# Changes to a minibinder against HypA

The starting design was a 94-residue helical minibinder set against the bacterial hydrogenase maturation factor HypA. All structures and binding effects described here were predicted by a model, and none is an experimental result.

Target sequence: MHEVHIVRELVSKIDREAAAQGARRVTRVHLKFNPLTSHDGEHVQFCFDIVKGESRLLKEAALALTEIPPLVRCRKCGHEFKAHELPDICPQCDSVDLQPVHSTDMTVEGFDIEQ

Starting design: QLLEYMKEFSEENKEAVKRIKEKIKEIAEDREEMKELLRAVRVILDLYSDRPKEVEELLEELVEFFKEKRGEGYSPREIAMEYIEEIMRRKRRQ

Computed backbone of the complex, before any changes:
Amino acid sequence: MHEVHIVRELVSKIDREAAAQGARRVTRVHLKFNPLTSHDGEHVQFCFDIVKGESRLLKEAALALTEIPPLVRCRKCGHEFKAHELPDICPQCDSVDLQPVHSTDMTVEGFDIEQ
Amino acid sequence: QLLEYMKEFSEENKEAVKRIKEKIKEIAEDREEMKELLRAVRVILDLYSDRPKEVEELLEELVEFFKEKRGEGYSPREIAMEYIEEIMRRKRRQ
Repeated sequence: MHEVHIVRELVSKIDREAAAQGARRVTRVHLKFNPLTSHDGEHVQFCFDIVKGESRLLKEAALALTEIPPLVRCRKCGHEFKAHELPDICPQCDSVDLQPVHSTDMTVEGFDIEQ
Repeated sequence: QLLEYMKEFSEENKEAVKRIKEKIKEIAEDREEMKELLRAVRVILDLYSDRPKEVEELLEELVEFFKEKRGEGYSPREIAMEYIEEIMRRKRRQ
């Protein structure tokens, strides 16, 4: 689980993009996270609140956090179902061959600035 | 083949975390303290898992820092965040 590294890279990228737009500060970051690959949104929030302090532009930014749909697919029988953590076996056929439908861990949807 | 998230940590890291979790259970005064300390442990592992001796030292230091600062009126979250920010500054010097 490497949320702090991912968040640090996202904050660095947003900092550069906001600076290129002439922003005086970033007020809000819109971030999606995948609950199947991250432990919880509270941990993502914790990492963001720490990491944002490394950026002058983002140090007071709020985080708007949204879940990516937590869909799982069985590769043996094709059954697709929601789960907030990857289960051990498929509920339909008992196969262990399960994968998240959405493989992305975190995605920046956008950010708001003050100029 | 089976994958994998179980392989990120050396046996030395796993033992250090196990030992520090026992200390955290002893010193934490409520669930909020427990939660924030364990979040800080997760971040320390993410940052330094390739250096098990440094992980052990930072985890011990985290506990001592927490005991010192909670007597000064800081919230558990503030203490955890301040410690992590400090070690991130140290990483730039190392």

The binder sat mainly on its helices 3 and 5. Its Val43, Arg77, Ala80, Met81, Ile84 and Met88 covered a hydrophobic patch formed by target Phe46 and Ile50, while its Lys35, Arg39 and Arg77 paired with surrounding acidic residues. Binder Glu8, Asp46 and Leu47 met the target's N-terminal segment. Each step below was made on the best design so far, called the parent, and compared with it.

Step 1. E85K raised predicted affinity and was carried forward. Glutamate and lysine alike only grazed target Asp49 and Ile50 from helix 5, so direct contacts did not explain the gain. A positive charge may simply have suited the neighborhood of Asp49 better.

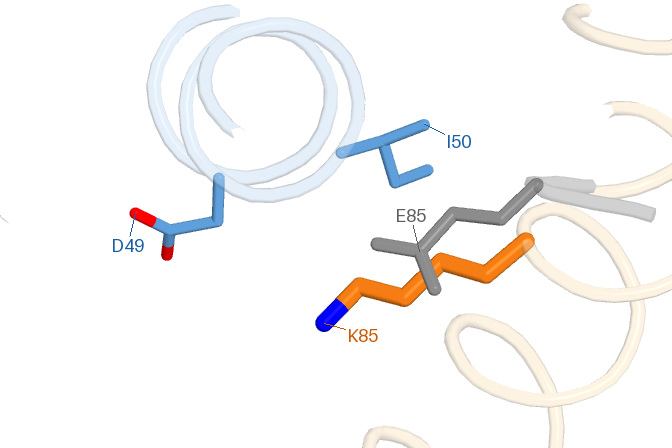
E85K beside target Asp49 and Ile50, with the old side chain in gray, the new one in orange and target residues in blue. Throughout, dashed lines are the polar contacts of just the one model drawn; the description keeps to bonds found in a majority of the models.

Step 2. With E8S and R77F, predicted affinity was much lower. In the parent, Glu8 hydrogen-bonded to target His2 and Arg77 lay against target Phe46. The variant could not be placed reliably on the target, and neither change could be singled out.

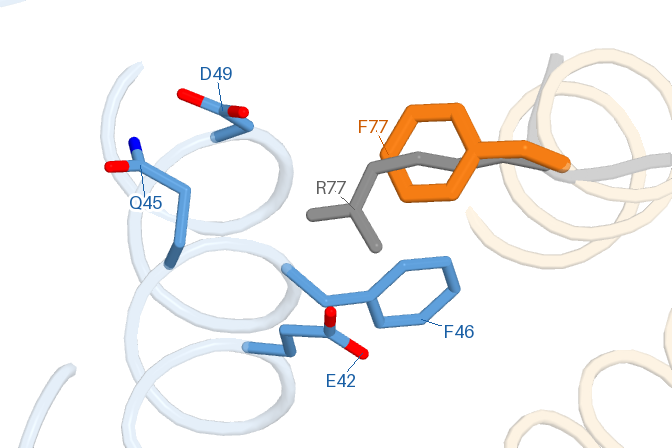
R77F with target Glu42, Gln45, Phe46 and Asp49.

Step 3. E8P, R39K, R77W and A80G together sharply lowered predicted affinity, leaving no dependable binding mode. Binder Arg39 had formed salt bridges with target Asp40 and Glu42, and, like Arg77 and Ala80, had touched target Phe46. Proline and glycine may also have destabilized their helices.

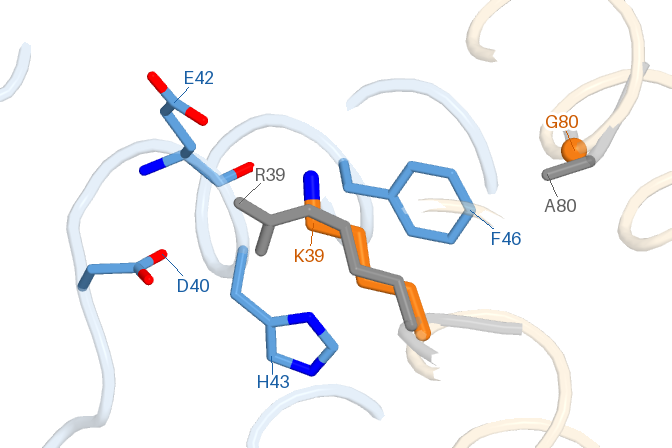
R39K and A80G overlaid on the parent's pose, with target Asp40, Glu42, His43 and Phe46.

Step 4. Combining K35L with R77F gave far lower predicted affinity and an uncertain placement. Leucine could not replace the salt bridge from binder Lys35 to target Glu42. Both changes removed positive charge facing an acidic surface, a plausible cause of the loss.

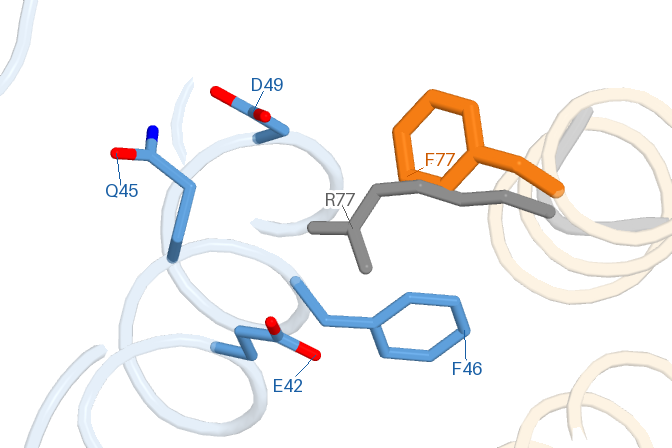
R77F superimposed on the parent's pose, near target Glu42, Phe46 and Asp49.

Step 5. Predicted affinity was lower with M81Y. Binder Met81 had rested on target Phe46, Asp49 and Ile50. Tyrosine kept the latter contacts and hydrogen-bonded to the Asp49 backbone, but lost Phe46, which binder Ile84 now touched. A flexible aliphatic chain apparently fitted here better than a rigid ring.

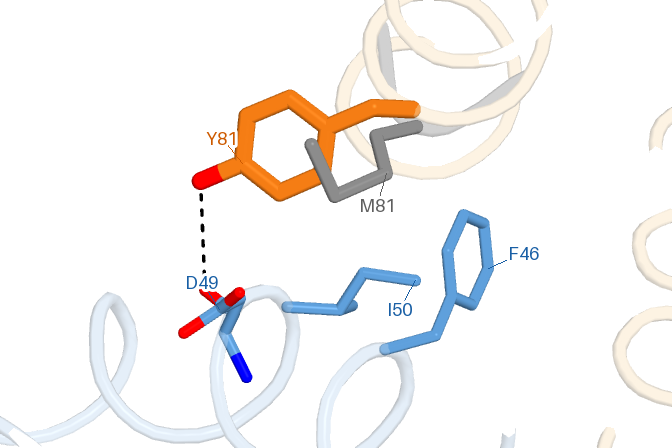
M81Y with target Phe46, Asp49 and Ile50.

Step 6. R39Y with D46L made predicted affinity much lower, and no trustworthy complex emerged. The parent's Arg39 had engaged target Asp40, Glu42, His43 and Phe46, while its Asp46 lay on target Val4 and made a backbone hydrogen bond with His5. Disturbing either polar site on helix 3 could have been responsible.

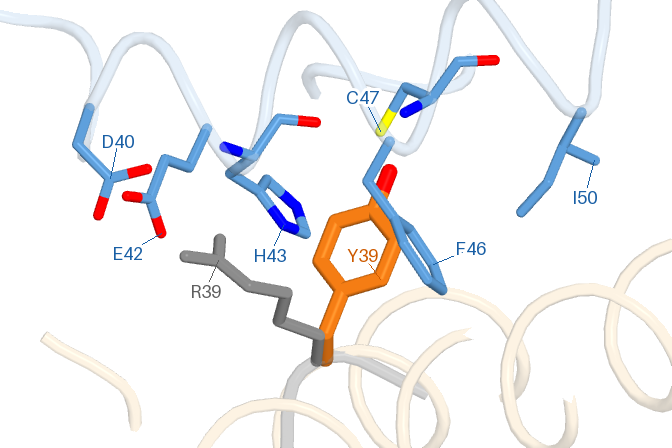
R39Y overlaid on the parent's pose, with target Asp40, Glu42, His43 and Phe46.

Step 7. The set L2E, E8N, L47E and R77K had far lower predicted affinity, with its position on the target unresolved. Binder Leu2 had made no lasting contact, but Glu8, Leu47 and Arg77 had met target His2, Val4 and Phe46, respectively. Putting a charge against nonpolar Val4 was one possible cost among several.

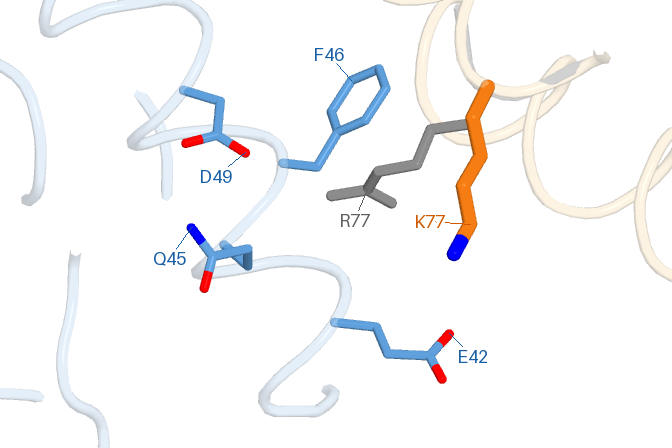
R77K placed in the parent's pose, near target Glu42, Phe46 and Asp49.

Step 8. L47M lowered predicted affinity. Leucine had packed against target Val4, whereas methionine merely brushed Val4, His5 and Arg8. The hydrogen bond from binder Glu8 to target His2 also disappeared. Leucine's branched shape seemed to matter beyond its hydrophobicity.

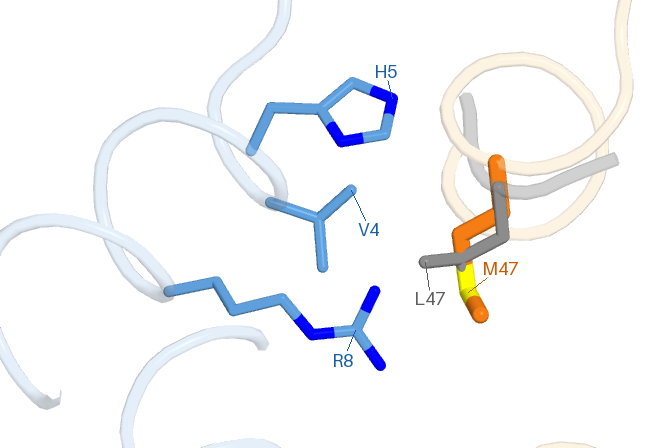
L47M with target Val4, His5 and Arg8.

Step 9. R39H and R42K gave higher predicted affinity, and this variant became the parent. Binder His39 preserved the packing on target Glu42, His43 and Phe46 and the hydrogen bond to His43, but gave up the salt bridges to Asp40 and Glu42. Binder Lys42 stayed against target His43, without arginine's hydrogen bond to it or salt bridge to target Glu3. These losses left the improvement unexplained, though the smaller side chains may have been easier to accommodate.

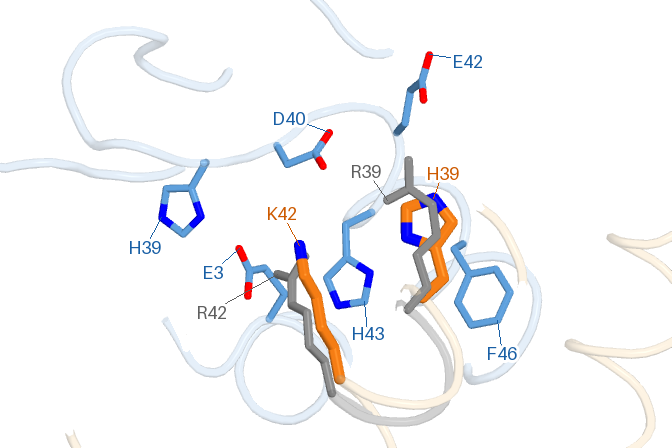
R39H and R42K with target Glu3, Asp40, Glu42, His43 and Phe46.

Step 10. Predicted affinity was much lower after F9N, D46R, R77M and R92K, and the variant found no convincing position. In the parent, Arg77 and Arg92 formed salt bridges with target Asp49 and Glu54, Asp46 hydrogen-bonded to target His2, and Phe9 only skimmed His2. Losing the charge at binder position 77 or reversing it at 46 may have contributed.

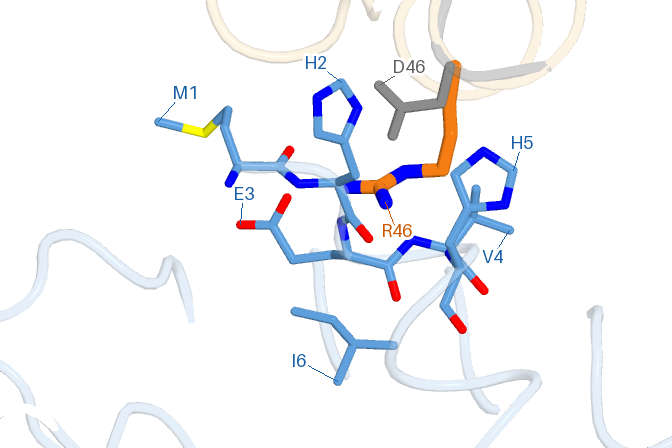
D46R overlaid on the parent's pose, beside target Met1 through Ile6.

Step 11. K35L plus M81W left predicted affinity far lower, with no reliable model of the complex. The binder again lost the lysine that paired with target Glu42. Tryptophan may also have fitted poorly against target Phe46, Asp49 and Ile50, consistent with the tyrosine in step 5.

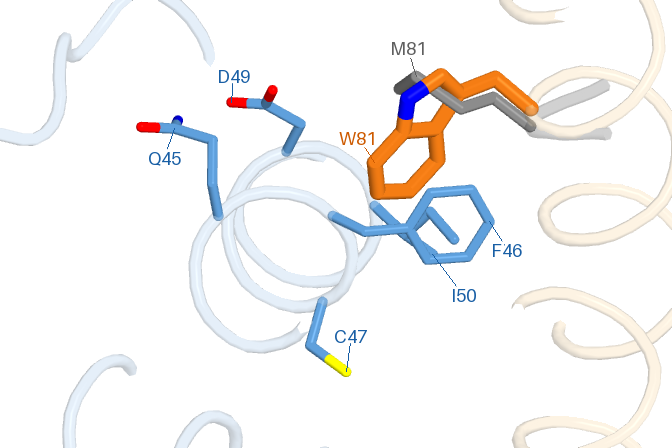
M81W superimposed on the parent's pose, with target Phe46, Asp49 and Ile50.

Step 12. For Y5F with R77F, predicted affinity was much lower and the binding mode unclear. Binder Tyr5 had leaned on target Met1, and Arg77 had paired with target Asp49. R77F had now fared badly with three different partners, which cast suspicion on it without isolating it.

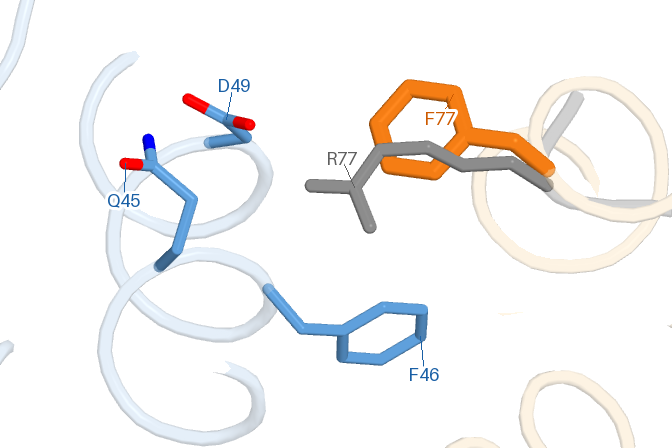
R77F placed in the parent's pose, with target Gln45, Phe46 and Asp49.

Step 13. A80G and M88K greatly lowered predicted affinity, and the new contacts could not be assigned. Binder Ala80 had touched target Phe46, and Met88 had touched target Ile50. Removing a methyl group and adding a charge probably made a poorer cover for this hydrophobic patch.

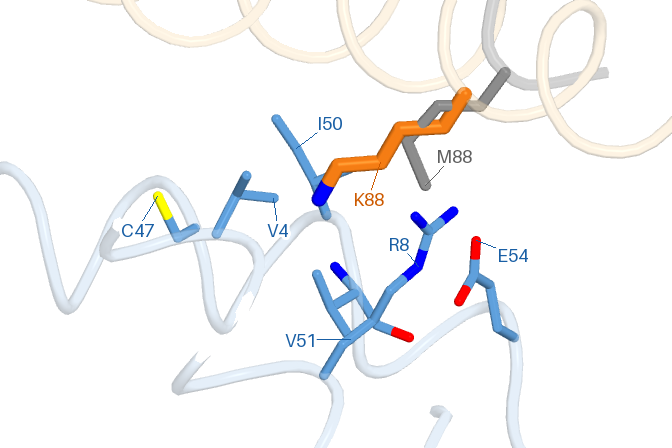
M88K overlaid on the parent's pose, near target Arg8, Ile50, Val51 and Glu54.

Step 14. K42Y, R77N, M81Y and R92K resulted in far lower predicted affinity and no settled placement. The replaced residues had contacted target His43, Phe46, Asp49, Ile50 and Glu54. M81Y had been unfavorable alone, and the loss of binder Arg77's salt bridge may have added to the damage.

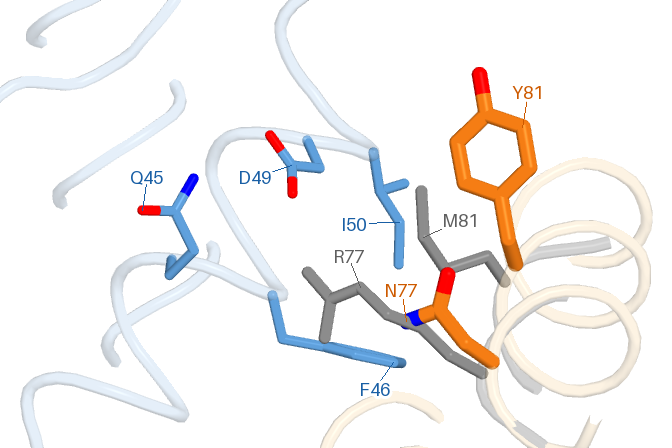
M81Y and R77N superimposed on the parent's pose, with target Gln45, Phe46, Asp49 and Ile50.

Step 15. With E12K, S49E, I84G and M88L, predicted affinity was higher, and all four changes were kept. Binder Leu88 reached target Arg8 and Val51 as well as Ile50, and binder Glu49 hydrogen-bonded to target His2, where serine had made no stable contact. Binder Gly84 gave up most of isoleucine's packing on target Phe46 and Ile50, but binder Val43 now met Ile50. Binder position 12 still had no steady contact, and Arg92 lost its salt bridge to target Glu54. The new packing and hydrogen bond plausibly outweighed the losses, although no single change could be credited.

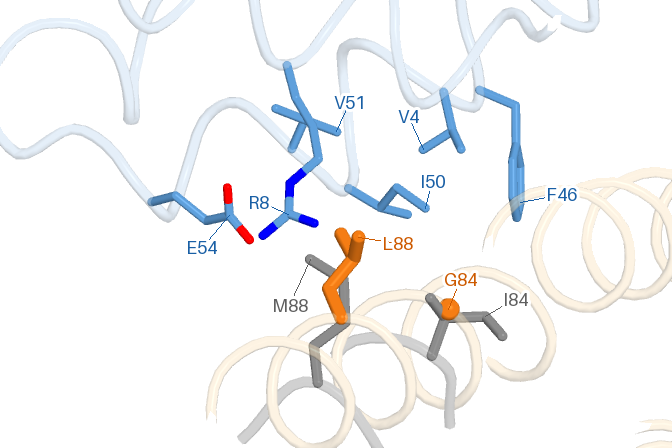
M88L and I84G with target Arg8, Phe46, Ile50 and Val51.

Step 16. Y5F and M81L left predicted affinity essentially unchanged, so the parent was retained. Binder Leu81 reproduced methionine's contacts with target Phe46, Asp49 and Ile50, suggesting that another aliphatic residue could serve there. Binder Tyr5 had no persistent contact in this parent, and Phe5 scarcely reached target Asp40.

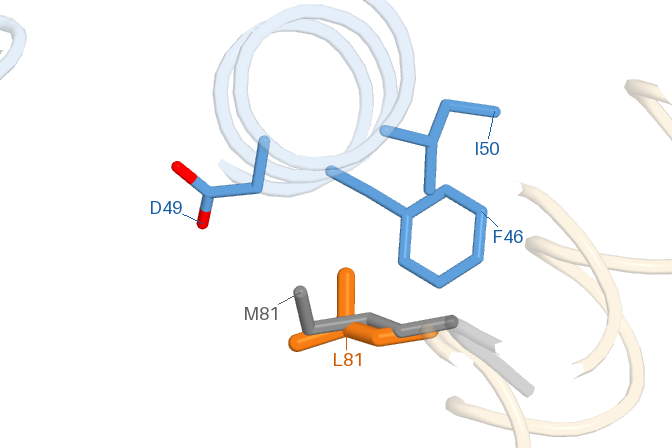
M81L with target Phe46, Asp49 and Ile50.

Step 17. A40M with D46K brought much lower predicted affinity. Binder Met40 packed on target Phe46, which alanine had only grazed, and binder Arg92 regained its salt bridge to target Glu54. Binder Lys46 lay against target His2, Val4 and His5 but lacked aspartate's backbone hydrogen bond with His5, and binder Glu49 lost its bond to His2. Those bonds may have mattered more than relieving the repulsion with target Glu3, though methionine's bulk could also have contributed.

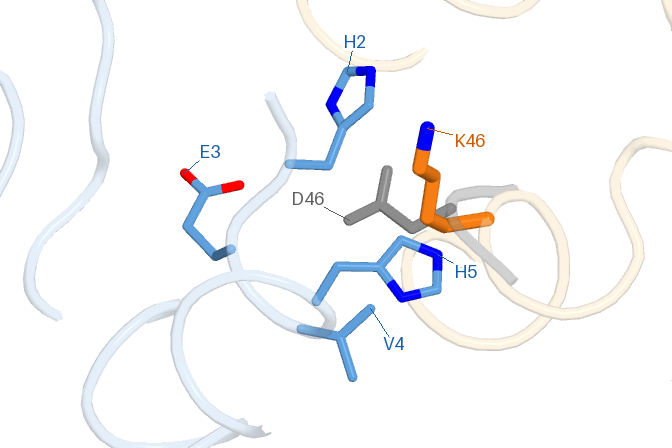
D46K with target His2, Glu3, Val4 and His5.

The best design came from step 15 and carried E12K, R39H, R42K, S49E, I84G, E85K and M88L. Its predicted affinity was much higher than the starting design's, and its interface was modelled with confidence.

Final design: QLLEYMKEFSEKNKEAVKRIKEKIKEIAEDREEMKELLHAVKVILDLYEDRPKEVEELLEELVEFFKEKRGEGYSPREIAMEYGKEILRRKRRQ

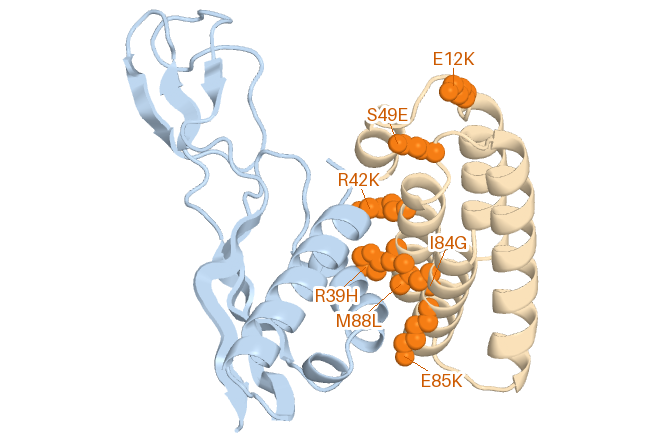
The final complex, with the target in pale blue, the binder in pale orange and side chains that differ from the start as orange spheres.

Against this target, the predictions favored a nonpolar, aliphatic cover for target Phe46 and Ile50, supplied by binder Val43, Ala80, Leu88 and methionine or leucine at 81. Around it they favored positive residues, with binder Lys35 paired to target Glu42, Arg77 paired to target Asp49, and Lys85 nearby. Binder His39 and Lys42 together suited the surface around target His43. At the target's N-terminus, the preferred arrangement had binder Leu47 against target Val4, with hydrogen bonds from binder Asp46 and Glu49.

The predictions disfavored tyrosine at binder position 81 and methionine at 47, each tested alone. Every variant that replaced binder Lys35, Asp46, Arg77 or Ala80, or put a charge at 47 or 88, also fared much worse, but these changes always came with others, so their individual costs remained uncertain.